User: The target is acyl carrier protein from Arachnia, possibly a single domain of it.

Target sequence: MDVEMVETALIDHLVETYLDGDKDGLTPETPLLELNILDSVEILSVVRFIHDRFGKAVPLTRVVPENFSTVRRIRDIILEGEEENR

Starting nanobody, numbered sequentially like the target: QVQLQESGGGLVQAGDSLRLSCAASGRTRGIAIMGWFRQAPGKEREFVAGINTFRGTTHYADFVKGRFTISRDNVKNTVYLQMNSLKPEDTAVYYCAATRNPNARFREEDFKYWGQGTQVTVSS

Predicted starting complex, target first:
């Protein structure tokens, strides 16, 4: 998968779902949890989006706030060559 | 849709203090910077002060020279502008502004959401 394609898909999803369509200022480095763009419950919705859009099953051991703190961190999970755990 | 509501404007004498408030409501998720601009009659709107909502760092226009302080209620989407040692040249409509861009450079075009403004009049 292409890095830019993954980042664009993630940003588009977050913008449509949480930011009222407002793309201005959302970058791969935007601190999603600090800005309250995502909360801990919404991380699970993102995991479902990753599965539905990219066909990737995120291992439960990777479902932690640190890995969902930015679009870049989420992208890194998606682009890992293989699942880390179950 | 973000709504910004300013309050606290009014008529004061030179040397007085005044505290402005701006409450954000609606879809406030992801607002990264809130700040204040002002516009005097016949002049362009100019930056006054800004605050990063997630790090608390502040930025001020040079003309403030320590007279104004911006602060934020950490629990609410509300910012304050404490204005001390007011001068007649501070007379303006003061606008609250917000952006989701954490890297905004504090120019008018960097802010997407605007309040309707509150009048501050400083008599000599």
């Amino acid at each position: 998968m292409d890095v830019e394609m993954v980042e664009t898909a993630l940003i588009d999803h977050l913008v449509e779902t949480y930011l009222d369509g407002d793309k201005d200022g959302l970058t791969p480095e935007t601190p999603l949890l600090e800005l309250n763009i995502l909360d801990s419950v919404e991380i699970l919705s993102v995991v479902r989006f990753i599965h539905d859009r990219f066909g990737k099953a995120v291992p439960l051991t990777r479902v932690v706030p640190e890995n969902f703190s930015t679009v870049r961190r989420i992208r890194d999970i998606i682009l890992e060559g293989e699942e880390e755990n179950r | 849709q973000v709504q910004l509501q300013e309050s606290g404007g009014g008529l004061v004498q030179a040397g007085d203090s005044l505290r402005l408030s701006c409450a954000a409501s609606g879809r406030t998720r992801g607002i990264a910077i809130m700040g204040w601009f002002r516009q005097a009659p016949g002049k362009e709107r100019e930056f006054v002060a800004g605050i990063n909502t997630f790090r608390g760092t502040t930025h001020y226009a040079d003309f403030v020279k320590g007279r104004f302080t911006i602060s934020r209620d950490n629990v609410k989407n509300t910012v304050y502008l404490q204005m001390n040692s007011l001068k007649p040249e501070d007379t303006a409509v003061y606008y609250c502004a917000a952006t989701r861009n954490p890297n905004a450079r504090f120019r008018e075009e960097d802010f997407k959401y605007w309040g309707q403004g509150t009048q501050v009049t400083v008599s000599s």

Reply: All structures and changes in binding described here are predictions, not measurements.

User: The first candidate is p.Gly30Tyr, in CDR1, where glycine makes a backbone-to-backbone hydrogen bond with target Leu35. How does it fare against the starting design?

Reply: It is predicted to fare worse, so the starting design remains the incumbent. No reliable pose emerges for the variant. Glycine probably lets the loop lie close against the target, where a bulky ring may not fit.

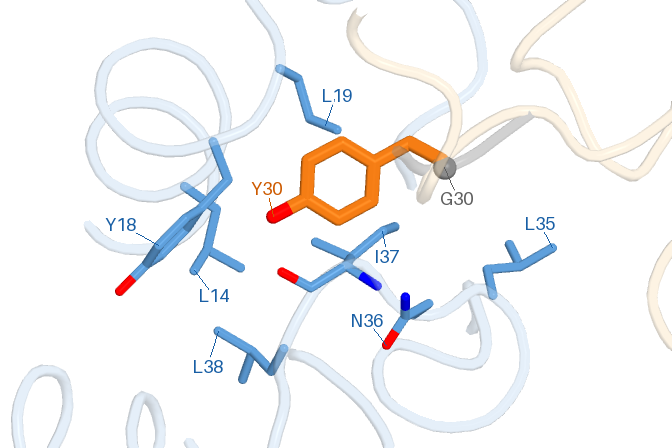
Close-up of p.Gly30Tyr laid onto the earlier pose near target Tyr18, Leu35 and Ile37, with the old side chain gray, the new one orange and target residues blue. These views use one predicted model apiece and draw its polar contacts as dashes; the text goes by what most predictions agree on, which may be fewer bonds.

User: Arg29 in CDR1 lies against target Tyr18, Asn36 and Ile37, hydrogen-bonds to the Ile37 backbone and forms a salt bridge with Glu42. Is p.Arg29Gln expected to increase affinity?

Reply: No, a decrease is expected. The variant's placement is too uncertain to assign contacts. Glutamine is shorter and neutral, so it plausibly misses arginine's pairing with the acidic side chain.

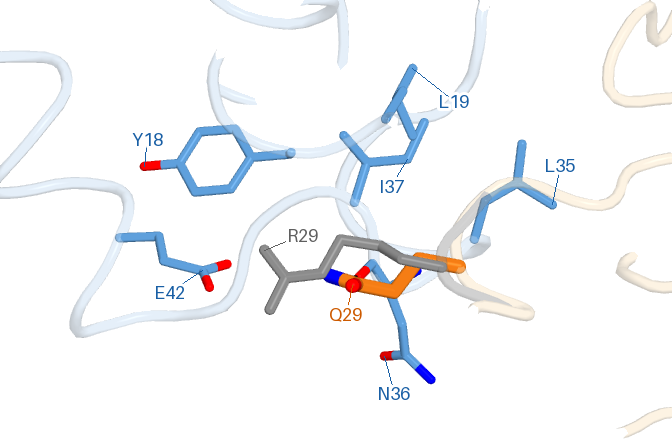
The p.Arg29Gln edit with target Tyr18, Asn36, Ile37 and Glu42.

User: Binder Met34 in CDR1 has no stable target contact, and Pro102 in CDR3 only grazes target Gly25. Would p.Met34Leu + p.Pro102Leu help or hurt?

Reply: It is predicted to help, and this candidate becomes the incumbent. Leu102 rests against target Pro31, while Leu34 makes no lasting contact and binder Arg29 loses its packing on Asn36. The new nonpolar contact could explain the gain, but neither edit is tested alone, so the credit belongs to the pair.

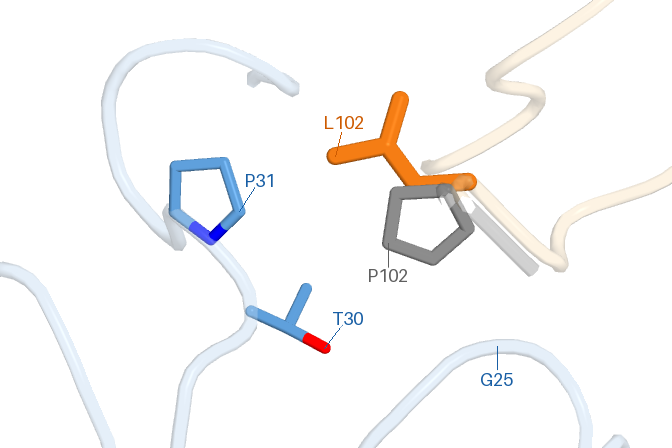
The p.Pro102Leu edit with target Gly25, Thr30 and Pro31.

User: Phe54 in CDR2 sits against Glu34 and Leu35 on a target helix. Is p.Phe54Gly likely to make the binder stickier?

Reply: No, it is predicted to be less sticky, and the incumbent stays. Gly54 only brushes target Glu34 and no longer reaches Leu35. Removing the side chain probably leaves that hydrophobic patch uncovered.

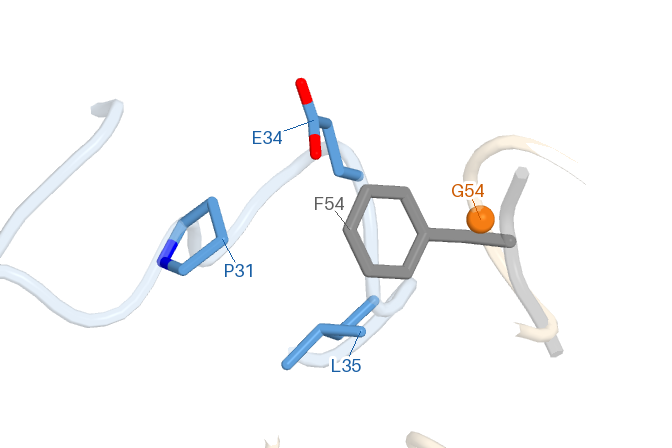
The p.Phe54Gly edit with target Pro31, Glu34 and Leu35.

User: Next door in CDR2, Arg55 forms a salt bridge with target Glu34. Does p.Arg55Tyr leave binding unchanged?

Reply: Yes, predicted binding is about the same, so the edit is not kept. Tyr55 finds no consistent partner. Elsewhere, binder Arg29 regains target Asn36, Lys112 pairs with Asp24, and Leu102 loses Pro31. The original salt bridge may be worth little, or these shifts may offset its loss.

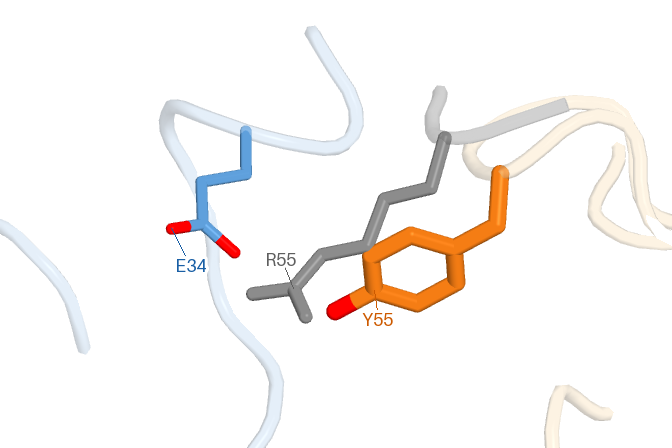
The p.Arg55Tyr edit with target Glu34.

User: Arg27 in CDR1 both packs against target Asp20 and forms a salt bridge with it. How does p.Arg27Leu compare with the incumbent?

Reply: It fares about equally in the predictions and is not carried forward. Leu27 still touches Asp20, without the charge pairing. That bridge seems to add little here, perhaps because water competes for exposed charges.

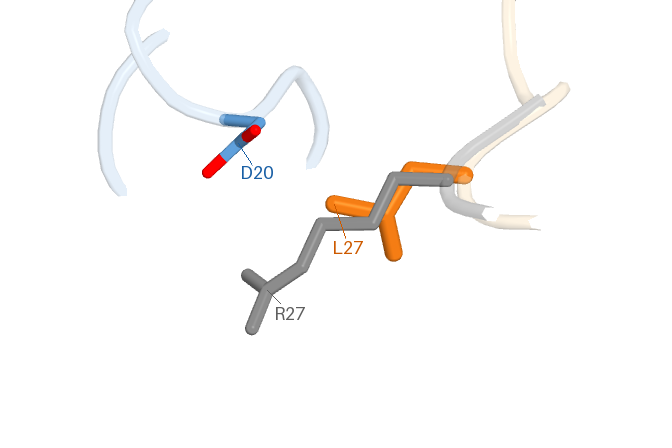
The p.Arg27Leu edit with target Asp20.

User: Asn101 in CDR3 makes only glancing contact with target Asp24 and Gly25. Is p.Asn101His expected to raise affinity?

Reply: No, affinity is expected to fall, and the incumbent stands. The variant has no dependable pose. The larger ring might crowd the target loop or disturb CDR3, but such faint original contacts do not settle the cause.

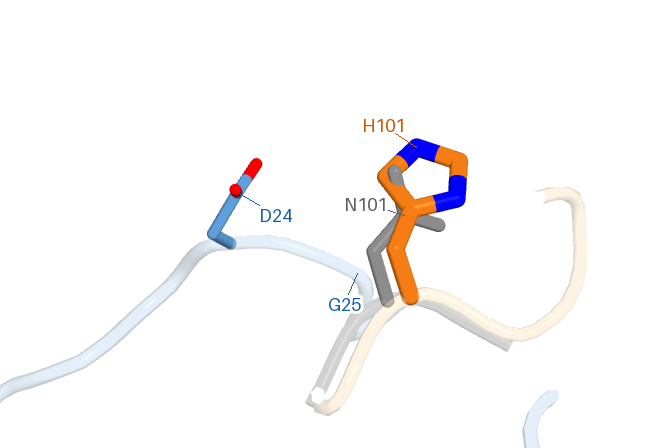
The p.Asn101His edit with target Asp24 and Gly25.

User: Back at binder Arg55, with its salt bridge to target Glu34, would p.Arg55Lys help or hurt?

Reply: Neither, really, as modelled, so arginine stays. Lysine keeps the positive charge but holds no steady contact. Since tyrosine is also tolerated, this bridge looks dispensable.

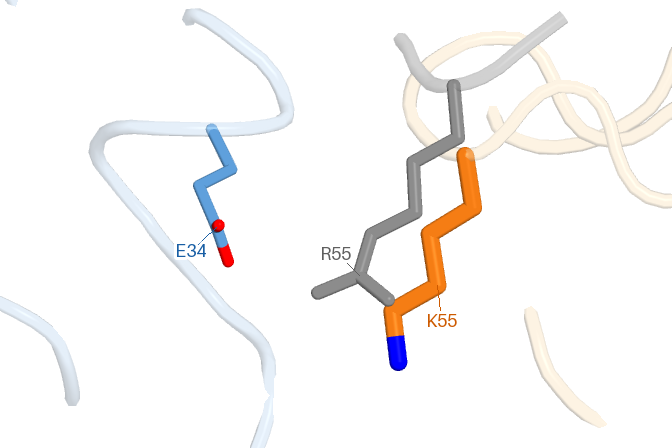
The p.Arg55Lys edit with target Glu34.

User: Binder Phe54 still covers target Glu34 and Leu35. Is p.Phe54Val likely to make the binder stickier?

Reply: Yes, it is predicted to be stickier, and this is the new incumbent. Val54 keeps both contacts, and the backbone hydrogen bond between binder Gly30 and target Leu35, present at the start, reappears. Taken with the glycine result, this suggests the site needs some nonpolar bulk, while a compact side chain may let CDR1 settle closer.

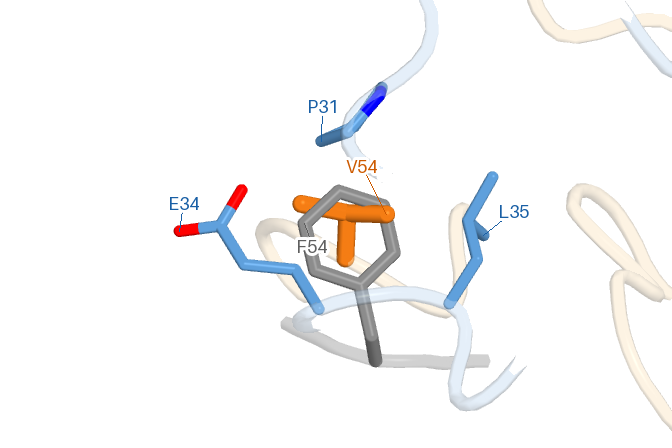
The p.Phe54Val edit with target Pro31, Glu34 and Leu35.

User: Binder Arg29 now engages target Tyr18, the Ile37 backbone and Glu42, while Leu102 touches Pro31. Does p.Arg29Val + p.Leu102Met leave binding unchanged?

Reply: No, predicted binding goes down, and neither edit is kept. Val29 touches target Ile37 but makes neither the hydrogen bond nor the salt bridge, and Met102 lies against Thr30 and Pro31. Binder Arg27 and Gly30 lose hydrogen bonds to the backbones of target Thr17 and Leu35, and binder Arg100 comes off Leu19. Losing Arg29 is a plausible cause, though the two edits cannot be separated.

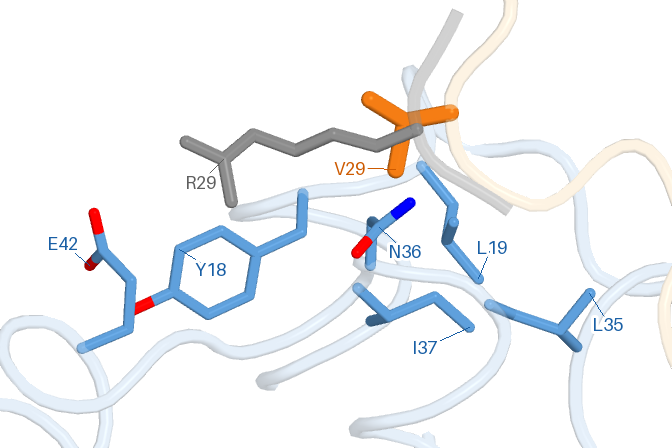
The p.Arg29Val edit with target Tyr18, Ile37 and Glu42.

User: How does p.Arg29Leu alone fare, replacing that same arginine and its contacts with target Tyr18, Ile37 and Glu42?

Reply: It is predicted to fare worse, leaving the incumbent in place. Leu29 nestles against target Tyr18 and Asn36, but its side chain can neither donate a hydrogen bond nor pair with Glu42. Packing alone appears insufficient here.

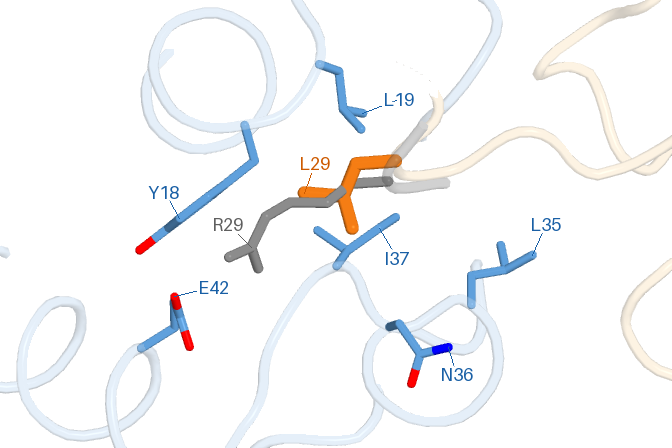
The p.Arg29Leu edit with target Tyr18, Asn36, Ile37 and Glu42.

User: Arg100 in CDR3 lies against target Leu19 and Asp22, hydrogen-bonds to the Leu19 backbone and forms a salt bridge with Asp22. Is p.Arg100Tyr expected to increase affinity?

Reply: Yes, a large increase is expected, making this the incumbent. Tyr100 settles against target Asp24, and its surroundings reorganize. Binder Gln1 and Arg27 gain backbone hydrogen bonds with Asp22, and Arg27 now touches Leu19, giving up its Thr17 bond and Asp20 packing. Binder Lys112 stops packing against Asp22. The ring may offer a broad surface to this acidic loop while freeing room for Arg27, so the gain probably reflects the whole rearrangement.

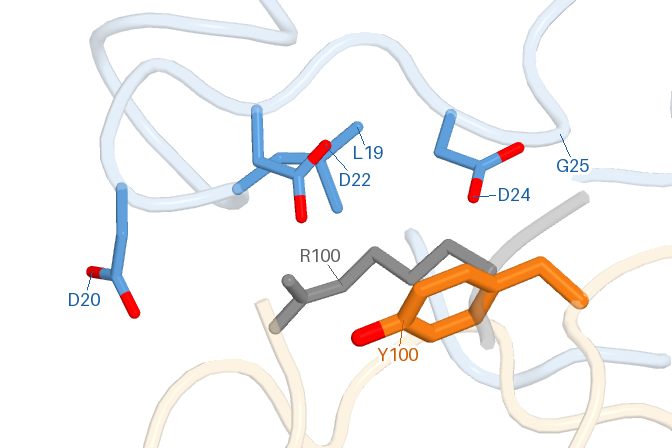
The p.Arg100Tyr edit with target Leu19, Asp22 and Asp24.

User: Binder Arg29 now lies along target Tyr18, Leu19 and Ile37, retaining its hydrogen bond and its salt bridge to Glu42. Would p.Arg29Met help or hurt?

Reply: It is predicted to hurt a great deal, so arginine stays. No trustworthy pose emerges. Methionine resembles arginine's long, flexible stem but lacks its charged tip, which again points to the polar interactions.

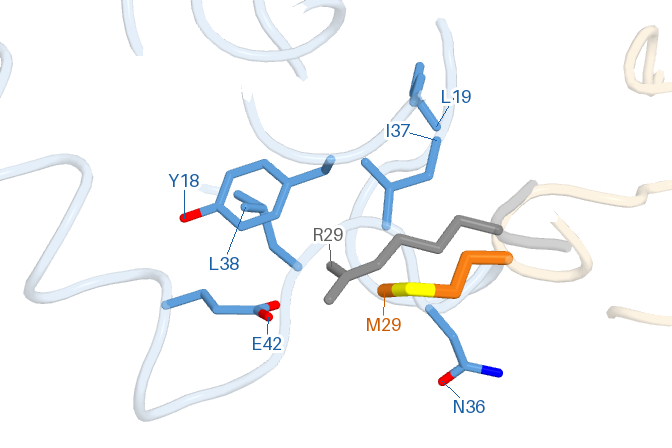
The p.Arg29Met edit with target Tyr18, Leu19, Ile37 and Glu42.

User: Binder Tyr100 rests on target Asp24. Is p.Tyr100Asn likely to make the binder stickier?

Reply: No, it is predicted to be far less sticky, and tyrosine is retained. Asn100 only skims target Asp22, Asp24 and Gly25. Binder Gln1 and Arg27 lose their hydrogen bonds to Asp22, and Arg27 shifts its packing back to Asp20. New contacts from binder Leu102 to Leu35 and Tyr113 to Asp22 evidently do not compensate. Simply removing arginine from position 100 thus seems insufficient, and the ring itself probably matters.

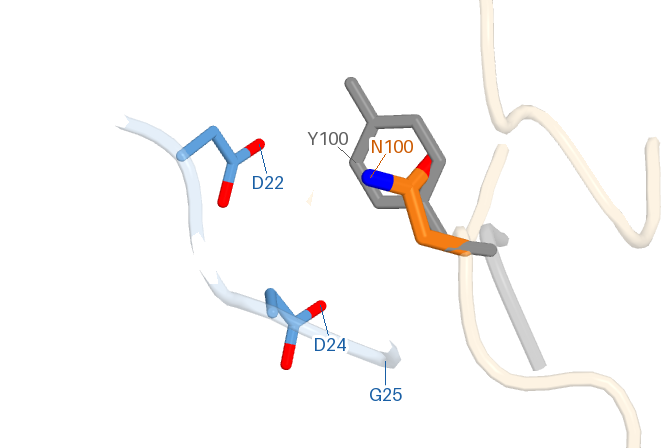
The p.Tyr100Asn edit with target Asp22, Asp24 and Gly25.

User: Binder Arg29 holds target Tyr18, Leu19, Ile37 and Glu42, whereas Arg55 now has no persistent partner. Does p.Arg29Ser + p.Arg55Lys leave binding unchanged?

Reply: No, predicted binding drops sharply, and the incumbent stays. Ser29 makes only faint contact with target Tyr18, Leu19 and Asn36, while Lys55 remains unengaged. The lysine edit alone is about neutral in an earlier design, so the short, uncharged serine is the likelier cause.

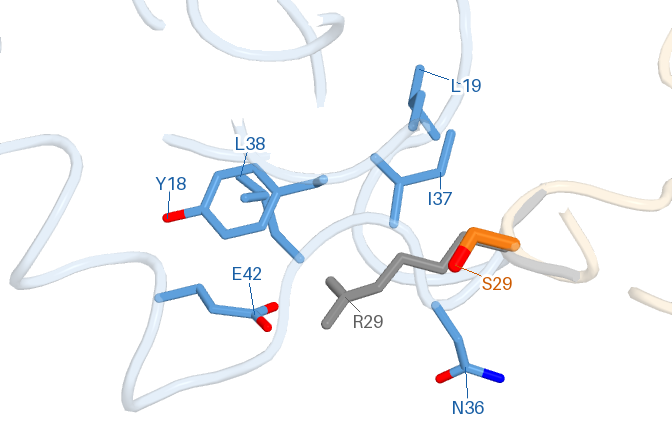
The p.Arg29Ser edit with target Tyr18, Leu19, Asn36 and Glu42.

User: In CDR3, Tyr100 touches target Asp24 and Phe106 has no regular target contact. How does p.Tyr100Arg + p.Phe106Trp compare with the incumbent?

Reply: It is predicted to fare far worse and is not kept. Arg100 returns to target Leu19 and Asp22, salt bridge included, and Trp106 makes no stable contact. Binder Arg27 leaves Leu19 for Asp20, both it and Gln1 lose their hydrogen bonds to Asp22, and Asn101 gains contact with Asp24. This largely undoes the arrangement seen with tyrosine, which probably explains the drop, though a contribution from Trp106 cannot be excluded.

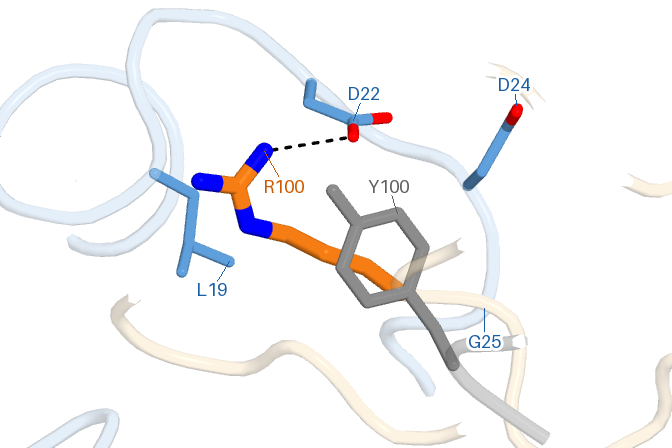
The p.Tyr100Arg edit with target Leu19, Asp22 and Asp24.

User: Which design comes out best overall?

Reply: The one carrying p.Met34Leu + p.Phe54Val + p.Arg100Tyr + p.Pro102Leu. It is predicted to bind far better than the start, with a confidently modelled interface.

Final sequence: QVQLQESGGGLVQAGDSLRLSCAASGRTRGIAILGWFRQAPGKEREFVAGINTVRGTTHYADFVKGRFTISRDNVKNTVYLQMNSLKPEDTAVYYCAATYNLNARFREEDFKYWGQGTQVTVSS

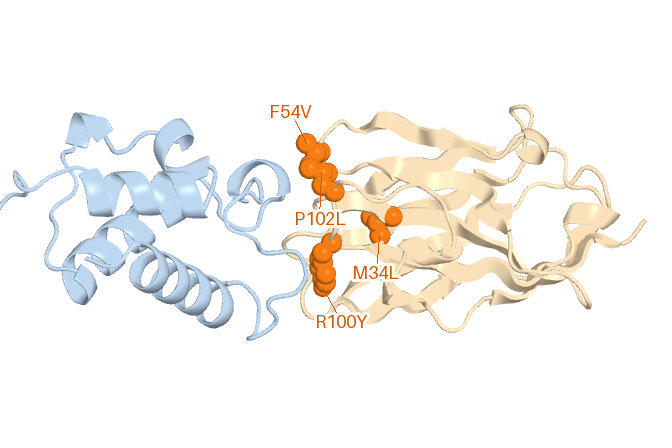
The whole final complex, with the target pale blue, the binder pale orange and side chains that differ from the start as orange spheres.

User: What does this target want from a binder?

Reply: The predictions favor arginine at binder position 29, lying along target Tyr18, Leu19 and Ile37 while bonding to the Ile37 backbone and Glu42. Beside it, they favor glycine at 30, hydrogen-bonded to target Leu35, and a compact hydrophobic residue such as valine at 54, against Glu34 and Leu35. Leucine at 102 covers target Pro31, though its benefit is seen only together with binder Leu34.

At the target's acidic loop, they favor tyrosine at 100 against Asp24. In that arrangement, binder Gln1 and Arg27 engage Asp22, and Lys112 and Tyr113 engage Asp24. Positive charge is not equally useful everywhere: position 55 tolerates substitution, as does 27 before Tyr100 is introduced.

The predictions argue against uncharged replacements at 29, a bulky ring at 30, glycine at 54, histidine at 101, and asparagine or arginine at 100, even though arginine there offers a salt bridge.